Interviewer: The target is a toxin from Pasteurellaceae, or possibly one domain of it: MYKLSALAHRDFLNILDYTENHFGAAQADSYAASLENTLNTLADSPLIGKKYTDLMGNPIMRFPHQQHMIFYRVRQNDIFVVRILHQQMETKLHITYN

The starting design is an 82-residue minibinder: SEEEEARNRRIGAKINRLRDLFEDRGSELSPAQKERVRRMLEALGRRGSPDLRSRANRIRRFMKHLASAPEEAEFARERRRQ

In silico complex, binder last:
Amino acid sequence: MYKLSALAHRDFLNILDYTENHFGAAQADSYAASLENTLNTLADSPLIGKKYTDLMGNPIMRFPHQQHMIFYRVRQNDIFVVRILHQQMETKLHITYN
Amino acid sequence: SEEEEARNRRIGAKINRLRDLFEDRGSELSPAQKERVRRMLEALGRRGSPDLRSRANRIRRFMKHLASAPEEAEFARERRRQ
Repeated sequence: MYKLSALAHRDFLNILDYTENHFGAAQADSYAASLENTLNTLADSPLIGKKYTDLMGNPIMRFPHQQHMIFYRVRQNDIFVVRILHQQMETKLHITYN
Repeated sequence: SEEEEARNRRIGAKINRLRDLFEDRGSELSPAQKERVRRMLEALGRRGSPDLRSRANRIRRFMKHLASAPEEAEFARERRRQ
């Protein structure tokens, strides 16, 4: 099981909206399915991601999915997805979660 | 037809307003409110074009994974303790 922060949920919807607008509904559906599969995989095996440090110095996991990077924390019974950002963005400036 | 296109534009606008609600206030919705929105999206998708149905379904698919406001607060407290 995975949970999306409010920001990660917004990131996700924006990615899908962009994909639909530029590449069509079928591509958006395909990306949504592949991203959900990756999120479920991370929920099942949280430690396959790499350790990263956010702007507050807190540990966070990261895992690539196609053109994006998934930032998440491991919790007792799930993962908490903090952001889903395009891989070319400077991640330290975008990981401010308080 | 032009009438069908106008109908699809109205349905699309309603779907987009529900998407915006979730982007802006989704974590504040109760489980009952989220379920009501899910049913509204399903009904709109059934009336719309195949593309609009797909859009509605994508929004519905991930609503159950959105963290609630209490879950967001708990995560913020955990970060401060670490």

Where do they meet?

Designer: Binder helices 1 and 3 lie against the target's helices, where F12, L13 and L16 sit among polar residues such as H9, D17, E20, D29 and E36. Binder H65 and A67 pair with the backbone of the target's strand at L4, and helix 4 covers target R73, F80 and V82. All structures and binding effects here are computed, and none has been tested experimentally. Each design is compared with the best so far, the reference.

Interviewer: If we swap R to E at position 55, does the binder hold onto the target any differently?

Designer: Yes, it is predicted to lose much of its hold. In helix 3, R55 rests against target E20 and forms a salt bridge with it. Glutamate would put a negative charge beside that acid, so repulsion is a likely cause, though the variant has no reliable pose to inspect. The start remains the reference.

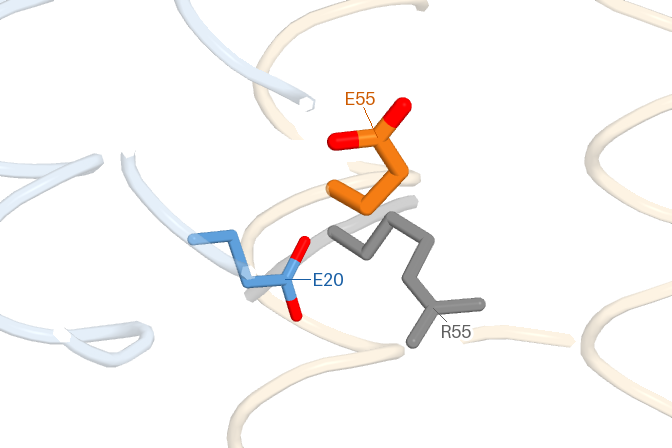
R to E at position 55, laid onto the earlier pose, with the old side chain gray, the new one orange and target E20 blue. These views use one predicted model apiece and draw its polar contacts as dashes; the description keeps to bonds found in a majority of the models.

Interviewer: Is the design with E to A at position 23 a stronger or weaker binder than the reference?

Designer: Stronger, by prediction. This helix 1 residue keeps the hydrogen bond from its backbone to target R10, while its packing shifts from target L13 to R10. Alanine may spare the cost of holding a charge against a hydrophobic leucine. A23 is carried forward.

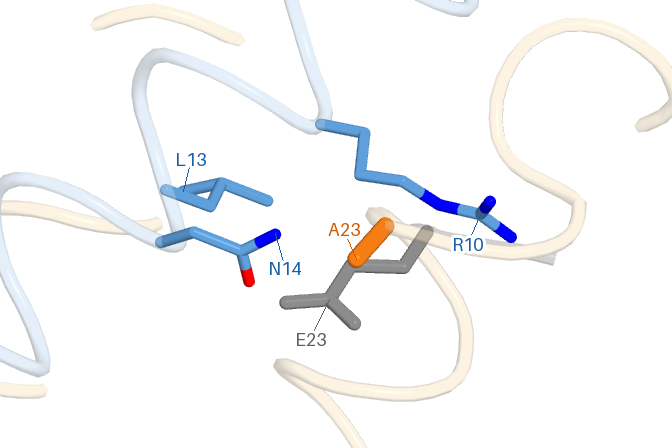
E to A at position 23, with target R10, L13 and N14.

Interviewer: Does F to M at position 22 confer improved recognition of the target?

Designer: Yes, predicted recognition improves greatly. Both side chains lie against target H9 from helix 1. Elsewhere, binder R19 gains contact with target L13, and binder R61 leaves target A33. Flexible methionine may fit better than a rigid ring, but the contacts hardly explain so large a gain. M22 joins the reference.

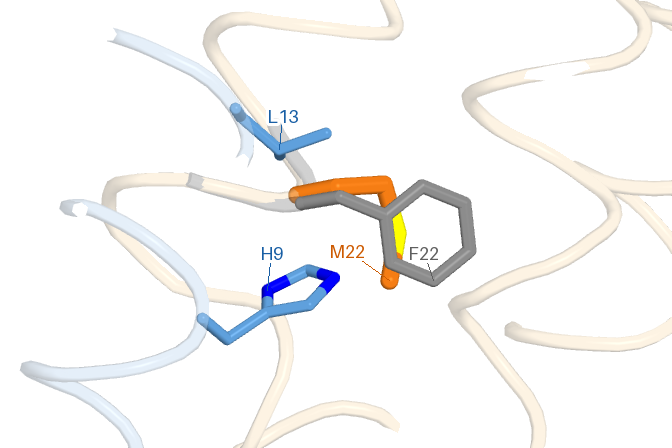
F to M at position 22, with target H9 and L13.

Interviewer: How does R to Q at position 79 alter the way the binder recognises the target?

Designer: Modelled recognition is essentially unchanged. In the reference, R79 in helix 4 forms a salt bridge with target D54, and its backbone hydrogen-bonds to target N58. Glutamine simply rests against N58, and binder R19 loses its contact with target L13. The bridge appears to add little, and the reference stays.

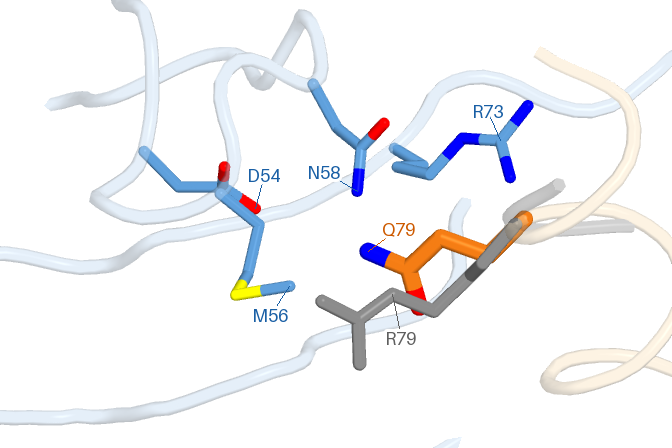
R to Q at position 79, with target D54, M56, N58 and R73.

Interviewer: With R to S at position 81, does the binder hold on any differently?

Designer: Not really; the expected hold is as before. Neither residue makes lasting contact with the target from this spot in helix 4, which probably explains the tolerance. Binder F75 picks up target R75, while binder R19 slips off target L13. The swap is not kept.

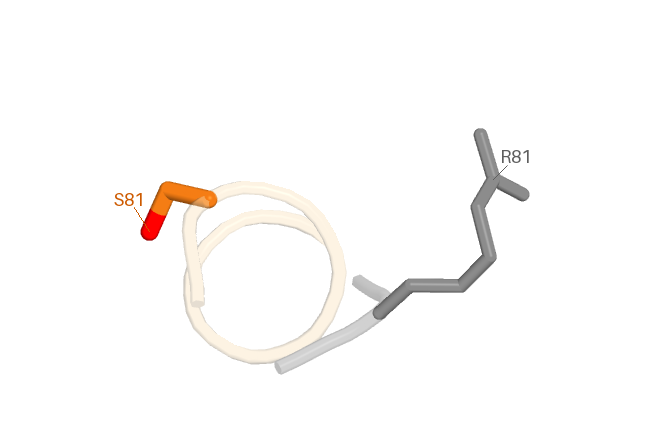
R to S at position 81, with the old binder laid onto the new pose and no target residue near enough to draw.

Interviewer: Does L to P at position 66 make a stronger or weaker binder?

Designer: Far weaker, in the prediction. L66 touches target H9 from the loop between binder H65 and A67, both of which make backbone hydrogen bonds with target L4. Proline restricts the backbone and lacks an amide hydrogen, so it may distort that pairing. The variant cannot be placed with confidence, and L66 stays.

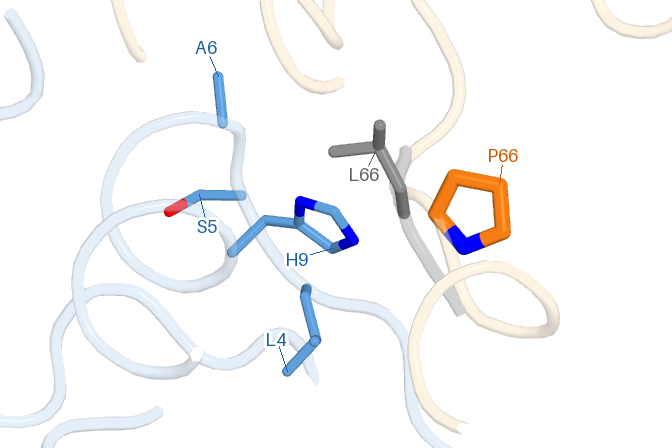
L to P at position 66, with target L4, S5, A6 and H9.

Interviewer: Does F to V at position 62 improve recognition?

Designer: Yes, computed recognition improves. From helix 3, phenylalanine contacts target F12, L16, A32 and E36, whereas valine sits against F12 and L13. Binder R58 now reaches target A32, binder I59 meets target L13, and the backbone of binder M22 bonds to target H9. The smaller side chain may let the surrounding helices settle closer. This design becomes the reference.

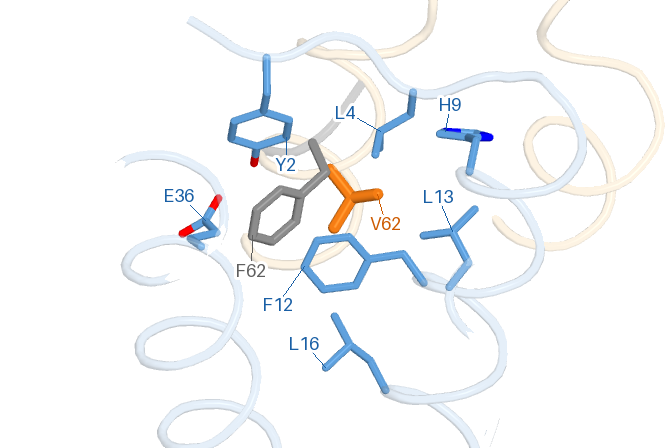
F to V at position 62, with target Y2, L4, H9, F12, L13, L16 and E36.

Interviewer: How does H to I at position 65 alter recognition?

Designer: It is predicted to worsen. At the end of helix 3, histidine hydrogen-bonds to both the backbone and side chain of target Y2. Isoleucine preserves the packing against target Y2 and L4 and the backbone pairing, but cannot make those two bonds. Binder R58 also loses target A32, and binder E71 its salt bridge with target K3. Any of these losses could contribute. H65 stays.

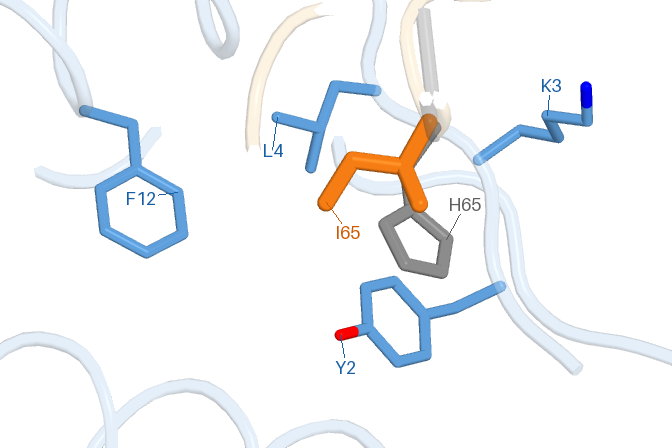
H to I at position 65, with target Y2, K3, L4 and F12.

Interviewer: If we swap R to A at position 79, does the hold change?

Designer: Not really, according to the model. Arginine's salt bridge with target D54 and its contact with target M56 give way to a hydrogen bond from alanine's backbone to target N58. Like glutamine, alanine suggests that a long, charged side chain is optional here. The reference is unchanged.

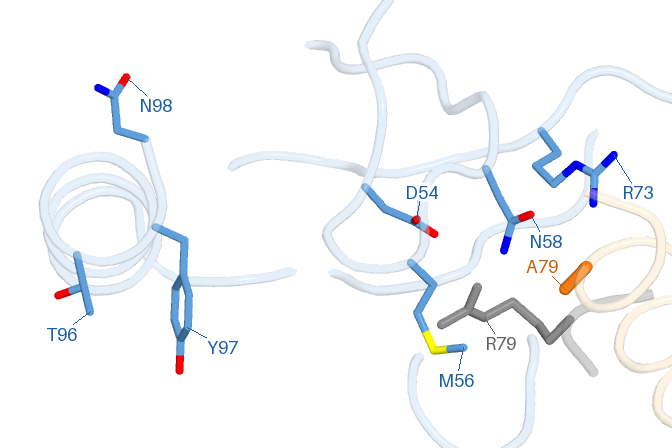
R to A at position 79, with target D54, M56, N58, R73, T96, Y97 and N98.

Interviewer: Is the design with L to V at position 66 stronger or weaker?

Designer: Neither; it is predicted to be about on par. Valine keeps leucine's contact with target H9. Binder S27 gains target A6, and binder E71 is no longer close to the like-charged target D78. This tolerance fits the idea that proline's trouble lies in the backbone more than in losing leucine. The reference keeps L66.

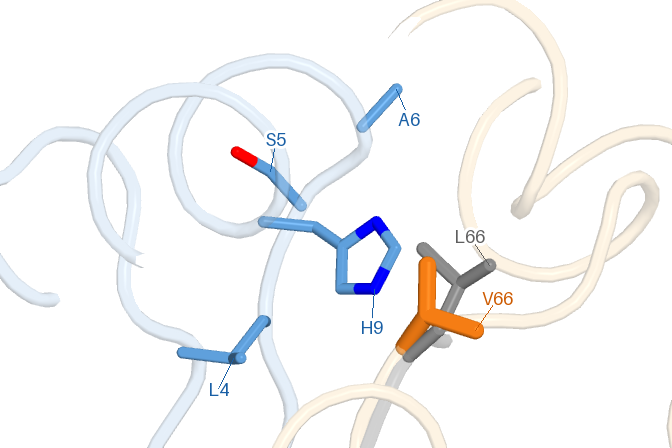
L to V at position 66, with target L4, S5, A6 and H9.

Interviewer: Does E to R at position 78 confer better recognition?

Designer: No; predicted recognition is about the same. A salt bridge from helix 4 to target R73 becomes a meeting of two positive charges, while binder E71 gains packing against target K3. A penalty would seem natural, and the contacts don't clearly explain its absence. E78 stays.

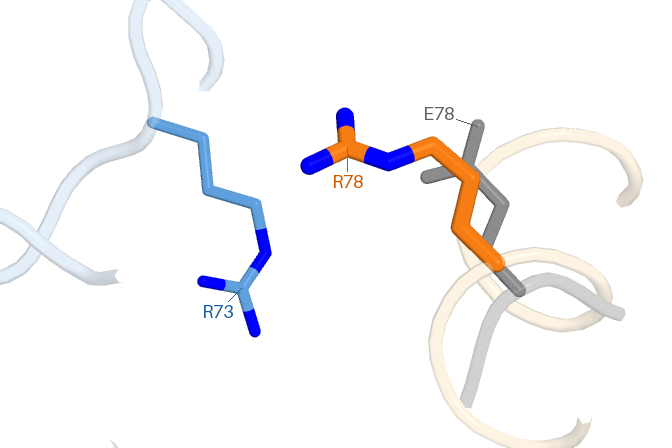
E to R at position 78, with target R73.

Interviewer: What does M to V at position 63 do to recognition?

Designer: It leaves modelled recognition much as it is. Either side chain only grazes target H9 from helix 3, so there is probably little to gain or lose. Binder M22 stops packing against H9, without evident cost. The swap is not carried forward.

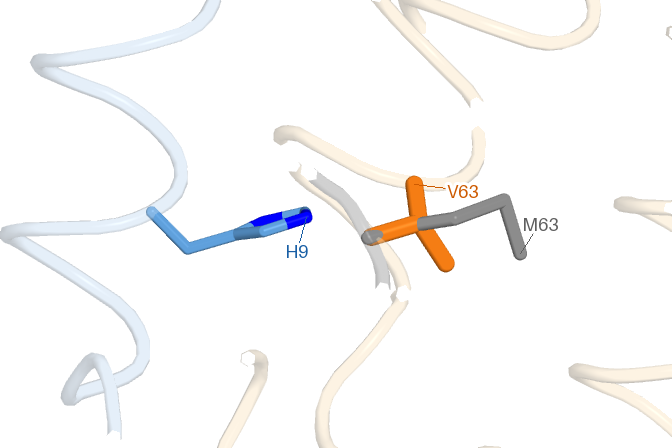
M to V at position 63, with target H9.

Interviewer: If we swap H to R at position 65, does the binder hold on differently?

Designer: Not really; its computed hold is similar. Arginine loses the hydrogen bonds to target Y2 but keeps the backbone pairing with target L4, lies along both residues and also reaches target M1. So those Y2 bonds alone cannot explain the isoleucine result. Arginine's extra reach may compensate, or isoleucine's branching near the backbone may fit poorly. The reference retains histidine.

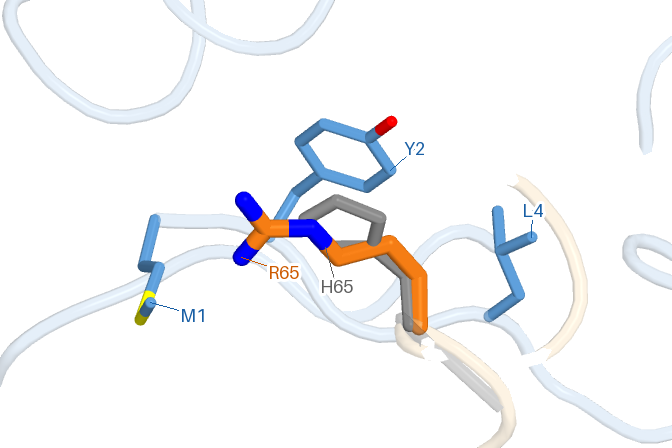
H to R at position 65, with target M1, Y2 and L4.

Interviewer: Is the binder stronger or weaker with V to Y at position 62?

Designer: Weaker, by prediction. Tyrosine gives up target L13 and contacts F12, L16, A32 and E36, as phenylalanine does, adding a hydrogen bond to the backbone of A32. Meanwhile, binder R58 loses target A32 and binder I59 loses target L13. Both aromatic residues trail valine, suggesting that bulk here keeps the neighbours from packing. V62 stays.

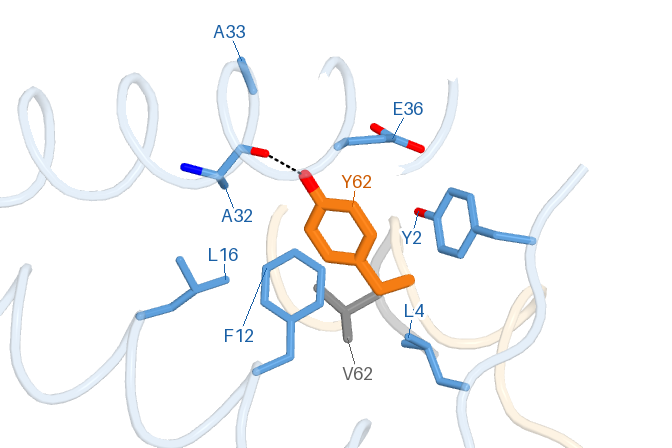
V to Y at position 62, with target Y2, L4, F12, L16, A32, A33 and E36.

Interviewer: Does E to D at position 78 improve recognition of the target?

Designer: No; recognition is expected to be unaffected. The shorter acid only brushes target R73, where glutamate forms a salt bridge. Together with the arginine swap, this suggests the pair contributes little, perhaps because water screens the charges. The reference stands.

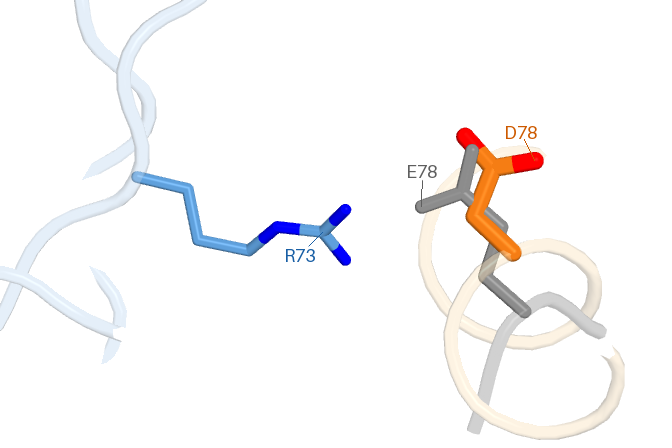
E to D at position 78, with target R73.

Interviewer: How does E to D at position 71 alter recognition?

Designer: Predicted recognition is about unchanged. In helix 4, glutamate bridges to target K3 and R75 but also sits near the acidic target D78. Aspartate keeps only the R75 bridge, so losing an attraction and a repulsion together may even out. E71 stays.

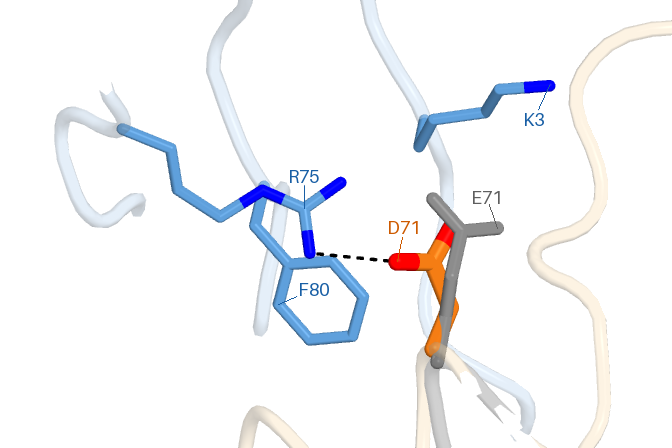
E to D at position 71, with target K3, R75 and F80.

Interviewer: Which design comes out best overall?

Designer: The one combining E to A at position 23, F to M at position 22 and F to V at position 62. It is predicted to bind far better than the start, with a confidently modelled interface.

Its sequence is: SEEEEARNRRIGAKINRLRDLMADRGSELSPAQKERVRRMLEALGRRGSPDLRSRANRIRRVMKHLASAPEEAEFARERRRQ

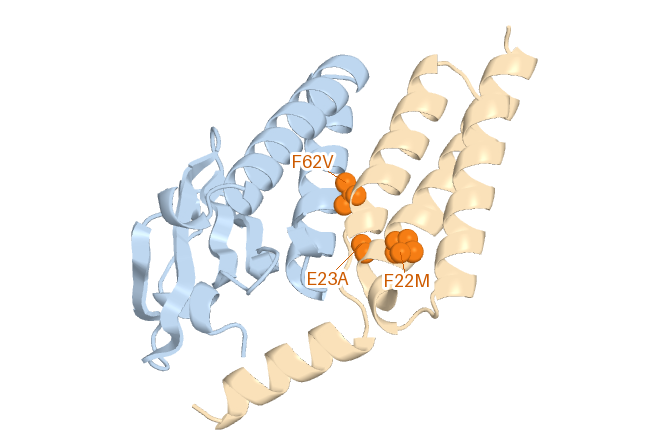
The whole final complex, with the target pale blue, the binder pale orange and the changed side chains M22, A23 and V62 as orange spheres.

Interviewer: What does this target want from a binder?

Designer: The predictions favor modestly sized nonpolar side chains facing target H9, R10, F12 and L13: flexible methionine at binder position 22, alanine at 23 and valine at 62, with I59 packing alongside. Around them, they favor positive charge against the target's acids. Binder R19 pairs with target D17, R55 with E20, R58 with E20 and D29, and R61 with E36, though only R55 is probed by a swap.

The modelled interface also rests on backbone pairing from binder positions 65 and 67 to target L4, with histidine or arginine suiting 65, and leucine or valine suiting 66. In helix 4, binder F75 covers target R73, F80 and V82, while the salt bridges lost through single swaps at 71, 78 and 79 appear dispensable.

The predictions argue against glutamate at 55 and proline at 66 most strongly, along with phenylalanine at 22. They also disfavor glutamate at 23, isoleucine at 65 and an aromatic ring at 62, even though that ring touches more of the target than valine does.